# Designing an antibody Fv against a Darwinula stevensoni globin

Target, a globin domain-containing protein: MCPKMKIKLPLCILRKNPKEKQGKKDFALSPPSSAPAPLDPRLPLTLRQRISIMKSWEGISCDLMPIGISMLVKLFEDHCDLLNLFEKFQRLEVQDEQAKRMELKDHARIAITTLDNGIKSLDDLDVYFQHLHTVGETHTRIPGFEKENFHKIKGPFLRAVRETLQERYTPNIEAIYRVTIDFLIETLIDGYENGLKRQQDDFSSSGDFTEAF

Starting antibody Fv: VH: DVQLQESGPSLVKPSQTLSLTCSVTGDSISSSEWSWIRKFPGNRLEYMGYVESDGYTVYNPSLKSRISITRDTSKNQYYLDLNSVTTEDTATYYCANENYRYWGQGTLVTVSA VL: DIVLTQSPATLSVTPGNSVSLSCRASQSDVVAVHWYQQKSHESPRLLIKFNSMRSSGIPSRFSGSGSGTDFTLSINSVETEDFGMYFCQQYVGIIRTFGGGTKLEIK

Modelled complex:
Amino acid sequence: MCPKMKIKLPLCILRKNPKEKQGKKDFALSPPSSAPAPLDPRLPLTLRQRISIMKSWEGISCDLMPIGISMLVKLFEDHCDLLNLFEKFQRLEVQDEQAKRMELKDHARIAITTLDNGIKSLDDLDVYFQHLHTVGETHTRIPGFEKENFHKIKGPFLRAVRETLQERYTPNIEAIYRVTIDFLIETLIDGYENGLKRQQDDFSSSGDFTEAF
Amino acid sequence: DVQLQESGPSLVKPSQTLSLTCSVTGDSISSSEWSWIRKFPGNRLEYMGYVESDGYTVYNPSLKSRISITRDTSKNQYYLDLNSVTTEDTATYYCANENYRYWGQGTLVTVSA
Amino acid sequence: DIVLTQSPATLSVTPGNSVSLSCRASQSDVVAVHWYQQKSHESPRLLIKFNSMRSSGIPSRFSGSGSGTDFTLSINSVETEDFGMYFCQQYVGIIRTFGGGTKLEIK
């Protein structure tokens, strides 16, 4: 039976921009309706979809910590066995409440920062793949971690985004976030699997500094 | 390891409701989304819909007036109800997880008078 | 109303030869597909994600690519266990669509 984590999450105040339309500037990419520069064929989004998610995410990413905490709490409510993978939480289970709260916040920061960097690099897939493959690979050294654990973040992420966007979480935006989180997760898994293959090929040890997702 | 198993009747009469259960072991259905897919005679696959961890559902528009996907998280099961079936609903029905890595073995449902 | 058209419907090949299976999307907002293999009396098996990302445990003889609305699954040096049905699936919207399938059979 999973213990219920007792973390009060402040409401995320969505950044309000009263006149984002009339767009003279402010957002990086406003493509013309004529023949724009080709998209990277590895990207599973149209140009319009990439613009939509990067604009939507800008409104969220001005304050990442409430979303990161919300996501991690939802993850642990859904999967308390993953809480046990936090050796620090289990060691700190017998410690004071403030130490446990600090470890949760640190972990939420790392997780949401990984996703934030992934989304913000959708316009440069070489950077995107390098970053996410590296993060995925570092998880190969976590005892008890399995590649299926990456998939468990999808539900918590989508619920946190929905709660933040509220009325702006339209069916179109939902579809774009679903494809995007799936792409992020599958890229993390690719990095993880490539890391396992390198360990088997190399025979030798490597430095093991990883942060659990 | 995650395992999915479909169960339910193999024969349903026209105009009735086809009701199937997917039992999931090795993972909690409250942490991801879970789908129903069917394969017709002639090997055509049709995506039917899915249910999310919080119960939100998305249905194929061609089925939306007839389909209902629900779940029971205490039993770790999710369900398909397809109303007003015809012989054209005869198919092998699969449950699958959101990334389609894990599929059930499939259950053949024949709709016949 | 997205349609994925797979061709050919049936492809006969001698083991050891290479093949390419085609999937064409009816709409330009489909930029990615997944590929599945289904052998007789088995459940579908995911081969390729997002055009070109091989799923876990899939042999390197399977590869995928996409250009515009045209997507391709390639199998280099077909082996006898490769015979069966192959489906593409679009995953860009909340509405998911499968292609009609290509049957790969021994020549």
């Amino acid at each position: 039976m999973c213990p219920k984590m007792k973390i009060k999450l402040p409401l995320c105040i969505l950044r309000k921009n009263p006149k984002e339309k009339q767009g003279k500037k402010d957002f990086a990419l406003s493509p013309p309706s004529s023949a724009p520069a080709p998209l990277d064929p590895r990207l599973p989004l149209t140009l319009r979809q990439r613009i939509s998610i990067m604009k939507s995410w800008e409104g969220i990413s001005c304050d990442l910590m409430p979303i990161g905490i919300s996501m991690l709490v939802k993850l642990f409510e859904d999967h308390c066995d993953l809480l046990n993978l936090f050796e620090k939480f289990q060691r700190l289970e017998v410690q004071d409440e403030q130490a446990k709260r600090m470890e949760l916040k640190d972990h939420a920061r790392i997780a949401i920062t990984t996703l934030d960097n992934g989304i913000k690099s959708l316009d440069d897939l070489d950077v995107y793949f390098q970053h996410l493959h590296t993060v995925g690979e570092t998880h190969t050294r976590i005892p008890g971690f399995e590649k299926e654990n990456f998939h468990k973040i999808k539900g918590p992420f989508l619920r946190a985004v929905r709660e933040t966007l509220q009325e702006r979480y339209t069916p179109n935006i939902e579809a774009i976030y679903r494809v995007t989180i799936d792409f992020l997760i599958e890229t993390l898994i690719d990095g993880y699997e490539n890391g396992l293959k390198r360990q088997q090929d190399d025979f030798s040890s490597s430095g093991d500094f990883t942060e659990a997702f | 390891d995650v395992q999915l198993q479909e169960s339910g009747p193999s024969l349903v009469k026209p105009s009735q409701t086809l009701s199937l259960t997917c039992s999931v072991t090795g993972d909690s259905i409250s942490s991801s989304e879970w789908s129903w897919i069917r394969k017709f005679p002639g090997n055509r696959l049709e995506y039917m819909g899915y249910v999310e961890s919080d119960g939100y559902t998305v249905y194929n528009p061609s089925l939306k007036s007839r389909i209902s996907i629900t779940r029971d998280t205490s039993k770790n099961q999710y369900y398909l109800d397809l109303n007003s079936v015809t012989t054209e609903d005869t198919a092998t029905y699969y449950c699958a997880n959101e990334n389609y890595r894990y599929w059930g073995q499939g259950t053949l449902v024949t709709v016949s008078a | 109303d997205i349609v994925l058209t797979q061709s050919p419907a049936t492809l006969s090949v001698t083991p050891g030869n290479s093949v390419s299976l085609s999937c064409r999307a009816s709409q330009s907002d489909v930029v990615a597909v997944h590929w599945y293999q289904q052998k007789s009396h088995e459940s579908p098996r995911l081969l390729i994600k997002f055009n070109s990302m091989r799923s876990s445990g899939i042999p390197s003889r399977f590869s995928g690519s996409g250009s515009g609305t045209d997507f391709t699954l390639s199998i280099n040096s077909v082996e006898t266990e490769d015979f069966g049905m192959y489906f593409c699936q679009q995953y860009v919207g909340i509405i998911r669509t499968f292609g009609g399938g290509t049957k790969l059979e021994i020549k």

The site is mostly helical and rich in charge, including target Lys154, Arg162, Arg178, Asp182 and Glu186, with a loop at Pro41 to Thr46 alongside. Binder residues are marked HC (heavy chain) or LC (light chain), and unmarked residues are the target's. Numbering is sequential along each chain.

All complexes here are computer models, and every outcome is a prediction rather than a measurement. Each variant is compared with the template, the best design so far.

## 1. HC Y56S + LC D29P

HC Tyr56 only grazes Glu174, and LC Asp29 only grazes Thr46. What happens when they are replaced?

Result: Predicted binding is about the same, and the template stays. Neither new residue keeps a steady contact, suggesting that the originals contribute little here.

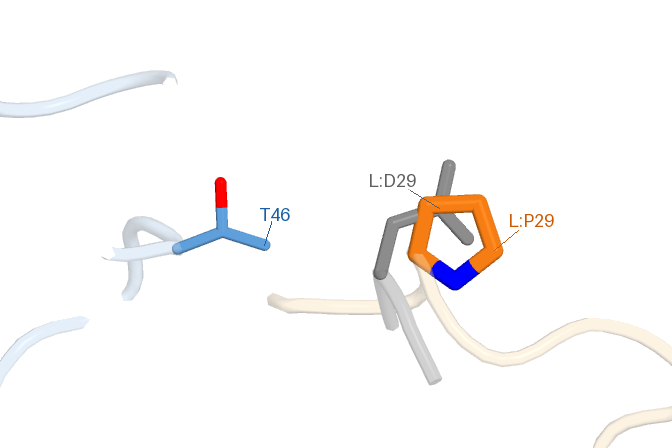
LC D29P near target Thr46, with the old side chain gray, the new one orange and target residues blue. In every panel, a dashed line is a polar contact in that particular model; a bond that most other predictions lack is treated as absent in the text.

## 2. LC K49G + LC F50E

LC Lys49 forms salt bridges with Glu186 and Asp190, while LC Phe50 rests against Pro44, Asp182, Phe183 and Glu186. How does this variant fare?

Result: It is expected to reduce affinity sharply and is dropped. No reliable binding pose emerges. Removing a positive charge and adding a negative one probably suits this acidic patch poorly, as does losing the ring.

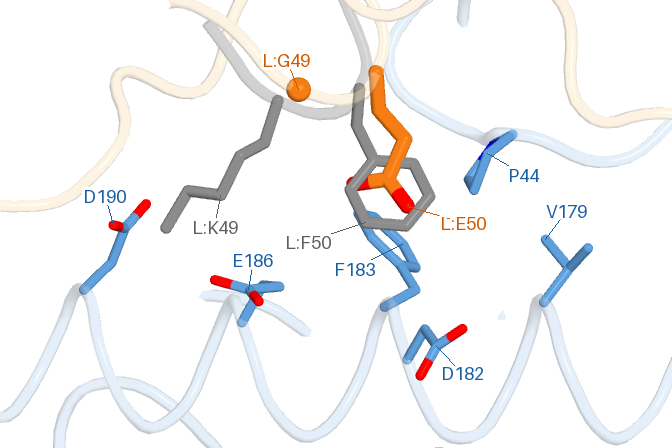
LC K49G + LC F50E laid onto the template's pose, near target Pro44, Asp182, Phe183, Glu186 and Asp190.

## 3. LC D29V + LC V31A

LC Asp29 brushes Thr46, and LC Val31 sits against Pro44 and Leu45. What is the effect?

Result: Predicted binding is stronger, and this becomes the template. LC Val29 makes no lasting contact, while LC Ala31 meets Arg42 and Pro44. The smaller side chain may fit the target loop better, though contacts also shift across the heavy chain and neither mutation is tested alone.

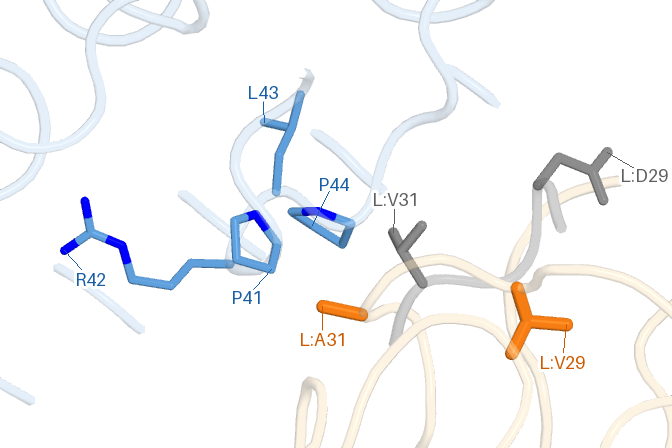
LC D29V + LC V31A near target Pro41 to Pro44, with the old binder laid onto the new pose.

## 4. HC D54S + LC F50K

HC Asp54 lies against Arg159 and forms a salt bridge with Arg162. LC Phe50 touches Pro44, Asp182, Phe183 and Glu186. What do serine and lysine do here?

Result: The pair is predicted to be very damaging and is discarded. The model finds no convincing pose. Despite the nearby acids, lysine may be a poor substitute for a hydrophobic ring, and the lost salt bridge could also matter.

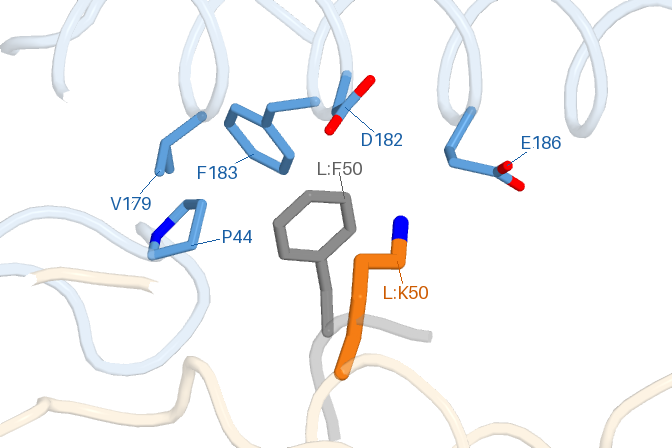
LC F50K near target Pro44, Val179, Asp182, Phe183 and Glu186.

## 5. LC V30I + LC R96K

LC Val30 contacts Pro44, Leu45 and Thr46, and LC Arg96 sits near the like-charged Arg178. How do these conservative mutations fare?

Result: They are expected to hurt, so the template stands. LC Lys96 has no steady contact, LC Ile30 keeps only Thr46, and LC Ala31 loses Pro44. The extra bulk may disturb the fit against the loop.

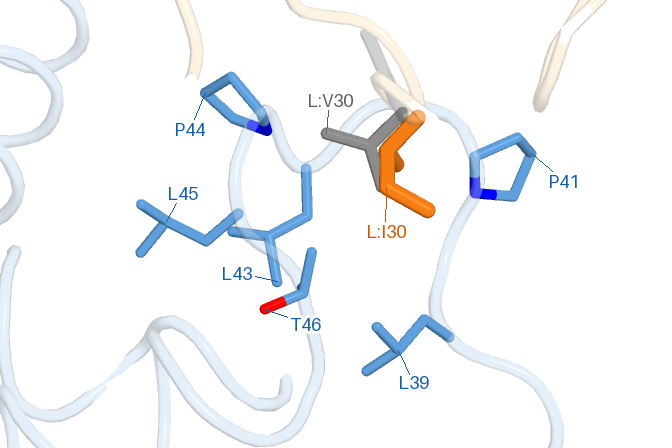
LC V30I near target Pro44, Leu45 and Thr46.

## 6. HC Y50A + LC A31T

HC Tyr50 hydrogen-bonds to Glu174 and leans on Arg178, while LC Ala31 nestles against Arg42 and Pro44. What is the outcome?

Result: Predicted binding is much weaker, and the variant is set aside. HC Ala50 loses the tyrosine's contacts, and LC Thr31 merely skims Pro41 to Pro44. The missing ring and a looser fit at the loop could each contribute.

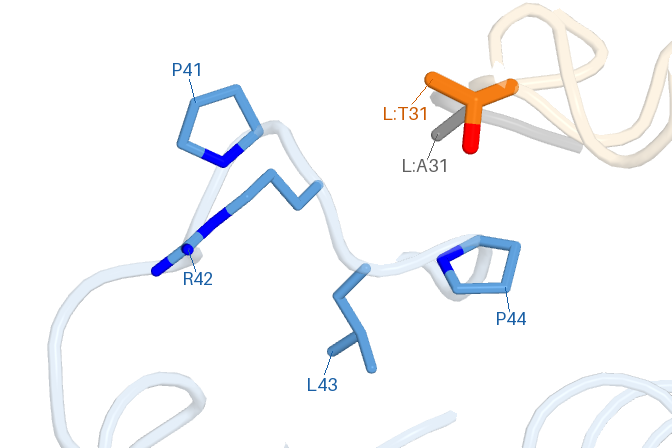
LC A31T near target Pro41, Arg42, Leu43 and Pro44.

## 7. LC V30E + LC A31L

LC Val30 touches Pro44 to Thr46, and LC Ala31 touches Arg42 and Pro44. How does the loop respond to glutamate and leucine?

Result: A large drop in affinity is expected, and the template is kept. With no dependable pose, the cause is uncertain. Crowding is plausible, as is a charge facing nonpolar Pro44 and Leu45.

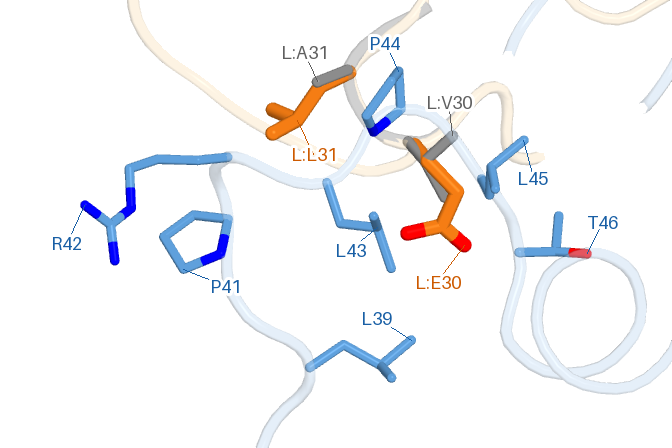
LC V30E + LC A31L near target Pro41 to Thr46.

## 8. HC E98Y + LC V30G

HC Glu98 rests on Lys154, though without its initial salt bridge. LC Val30 still contacts Pro44 to Thr46. What do tyrosine and glycine bring?

Result: The pair is expected to enhance affinity and becomes the template. HC Tyr98 lies against His151, while LC Gly30 only brushes the loop. Elsewhere, HC Asp27 regains a salt bridge with Lys152 and LC Ser67 reaches Pro41. Aromatic packing, more room at the loop, or both may be responsible.

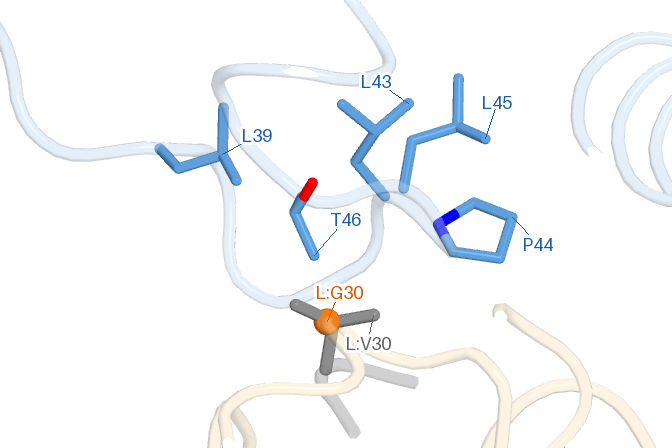
LC V30G near target Leu43 to Thr46.

## 9. HC S28Y + LC V92N

HC Ser28 grazes Asp78 and His79, and LC Val92 hydrogen-bonds to Gln49 through its backbone. What changes?

Result: This variant is predicted to be advantageous and is the new template. LC Asn92 keeps the backbone bond and adds hydrogen bonds to Gln49 and the Pro44 backbone, which valine's side chain cannot make. HC Tyr28 remains marginal, so the asparagine is the likelier contributor, although it is not tested separately.

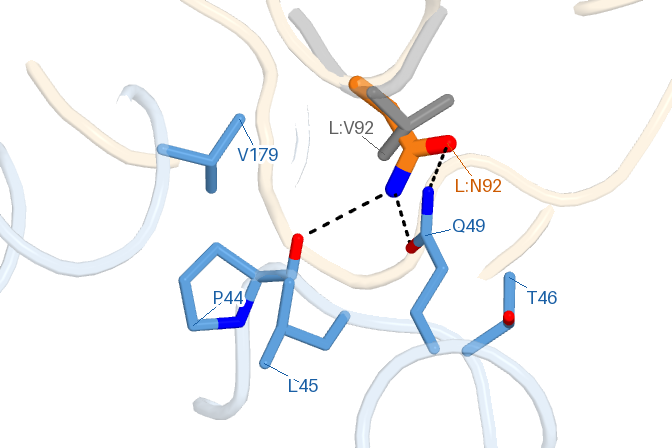
LC V92N near target Pro44 and Gln49.

## 10. HC V58K + LC F50I

HC Val58 barely reaches Glu174, and LC Phe50 covers Pro44, Asp182, Phe183 and Glu186. How do lysine and isoleucine compare?

Result: They are predicted to be tolerated, without gain, so the template stays. HC Lys58 forms a salt bridge with Glu174, while LC Tyr91 loses its hydrogen bonds to Lys154 and Asp182. LC Ile50 keeps the ring's partners except Asp182. Beside the glutamate and lysine variants, this suggests that LC position 50 prefers a hydrophobic side chain.

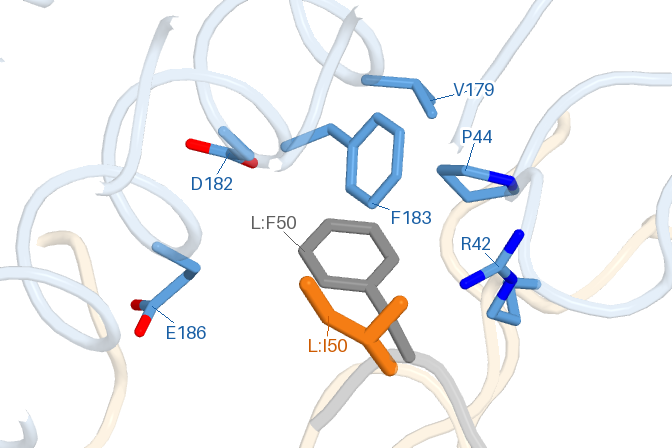
LC F50I near target Pro44, Asp182, Phe183 and Glu186.

## 11. HC S31Y + LC G93K

HC Ser31 touches Asp78 and hydrogen-bonds to His79, while LC Gly93 skims Ala175. What do larger side chains do?

Result: Little change in affinity is expected, and neither mutation is kept. HC Tyr31 trades the hydrogen bond for packing on His79, perhaps an even exchange. LC Lys93 only grazes Gln49 and Ala175.

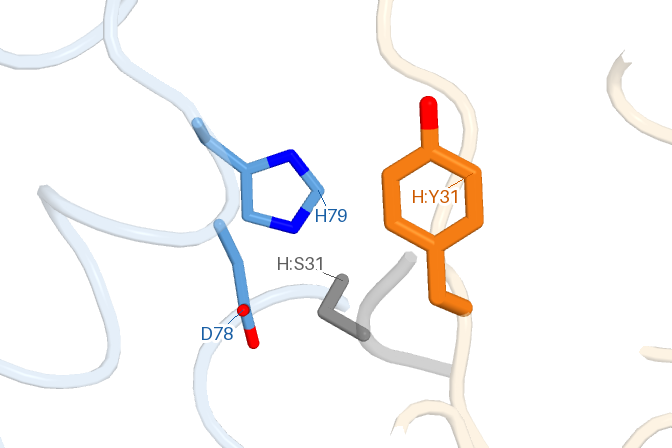
HC S31Y near target Asp78 and His79, with the old binder laid onto the new pose.

## 12. HC R101D + LC G30I

HC Arg101 forms a salt bridge with Glu186 but lies near the like-charged Lys147. LC Gly30 brushes Leu43 to Leu45. Which way does this variant go?

Result: Predicted binding is weaker, leaving the template in place. Neither new residue holds a steady contact, and LC Ala31 loses Arg42. The lost salt bridge may matter, and isoleucine at LC position 30 again coincides with a poorer fit at the loop.

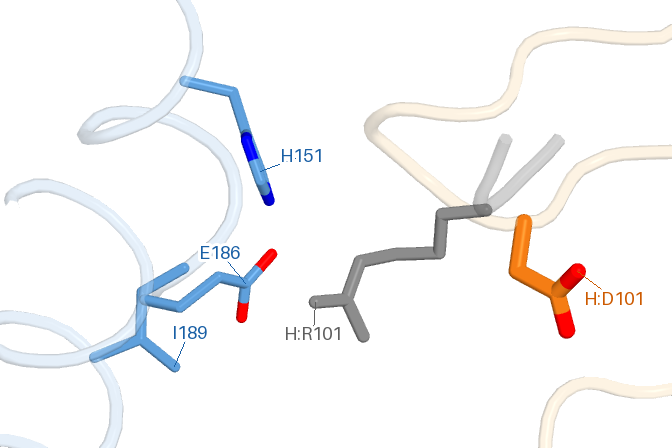
HC R101D near target His151, Glu186 and Ile189.

## 13. HC Y28R + HC D54Y

HC Tyr28 lightly touches Asp78 and His79. HC Asp54 contacts Arg159 and pairs with Arg162. What follows from these mutations?

Result: Predicted binding is essentially unchanged, and the template is retained. HC Arg28 hydrogen-bonds to the Asp78 backbone and rests on His79. HC Tyr54 spreads over Lys74, Gly155, Pro156 and Arg159 and hydrogen-bonds to Asp78. These contacts may offset the lost salt bridge, which appears replaceable.

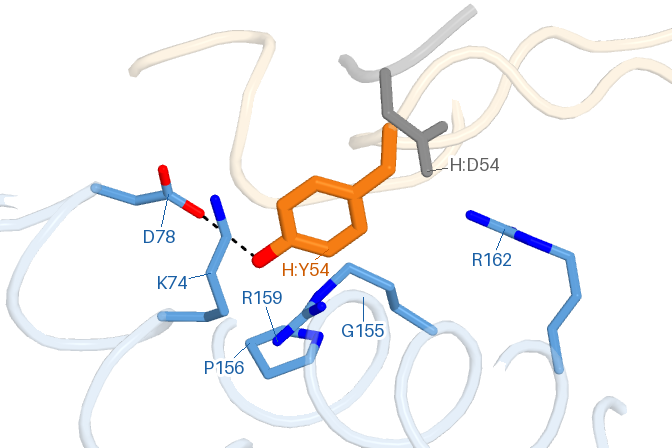
HC D54Y near target Lys74, Asp78, Gly155, Pro156, Arg159 and Arg162.

## 14. HC D27S + HC S53D

HC Asp27 forms a salt bridge with Lys152, and HC Ser53 hydrogen-bonds to Arg159. What happens when the two swap residue types?

Result: The swap is expected to neither help nor hurt, and is not adopted. Both interactions disappear, and HC Asp53 sits near the like-charged Asp78. The contacts do not explain why this costs so little.

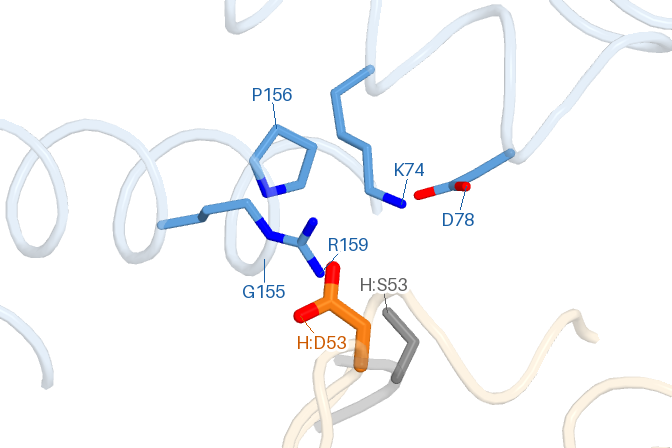
HC S53D near target Lys74, Asp78 and Arg159.

## The best design and what the target favors

Variant 9 is the best overall, with a confidently modeled interface and predicted binding far stronger than at the start. It carries HC S28Y + HC E98Y + LC D29V + LC V30G + LC V31A + LC V92N.

Final sequence: VH: DVQLQESGPSLVKPSQTLSLTCSVTGDYISSSEWSWIRKFPGNRLEYMGYVESDGYTVYNPSLKSRISITRDTSKNQYYLDLNSVTTEDTATYYCANYNYRYWGQGTLVTVSA VL: DIVLTQSPATLSVTPGNSVSLSCRASQSVGAAVHWYQQKSHESPRLLIKFNSMRSSGIPSRFSGSGSGTDFTLSINSVETEDFGMYFCQQYNGIIRTFGGGTKLEIK

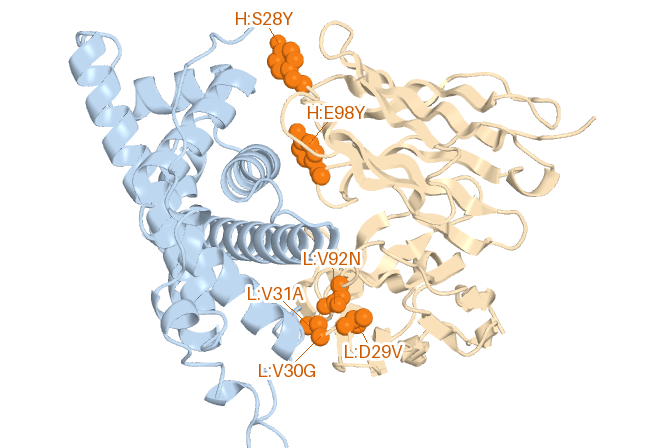
The final complex, with the target pale blue, the binder pale orange and side chains that differ from the start shown as orange spheres.

Because the mutations come in pairs, preferences at single positions are inferences. Against the Pro41 to Thr46 loop, the predictions favor small residues, LC Gly30 and LC Ala31, with LC Asn92 hydrogen-bonding to Pro44 and Gln49. They favor a hydrophobic side chain at LC position 50 over Pro44 and Phe183, and tyrosines at HC positions 50 and 98 against Arg178 and His151.

Positive LC Lys49 and HC Arg101 complement the acidic patch around Glu186. HC Glu33, HC Glu52 and LC Tyr91 also engage the charged helices, but are never varied. HC positions 27, 28, 31, 53 and 54 appear more permissive.

The predictions argue against bulk at LC positions 30 and 31, charge at LC position 50, removing the HC Tyr50 ring, and giving up the positive charges facing Glu186.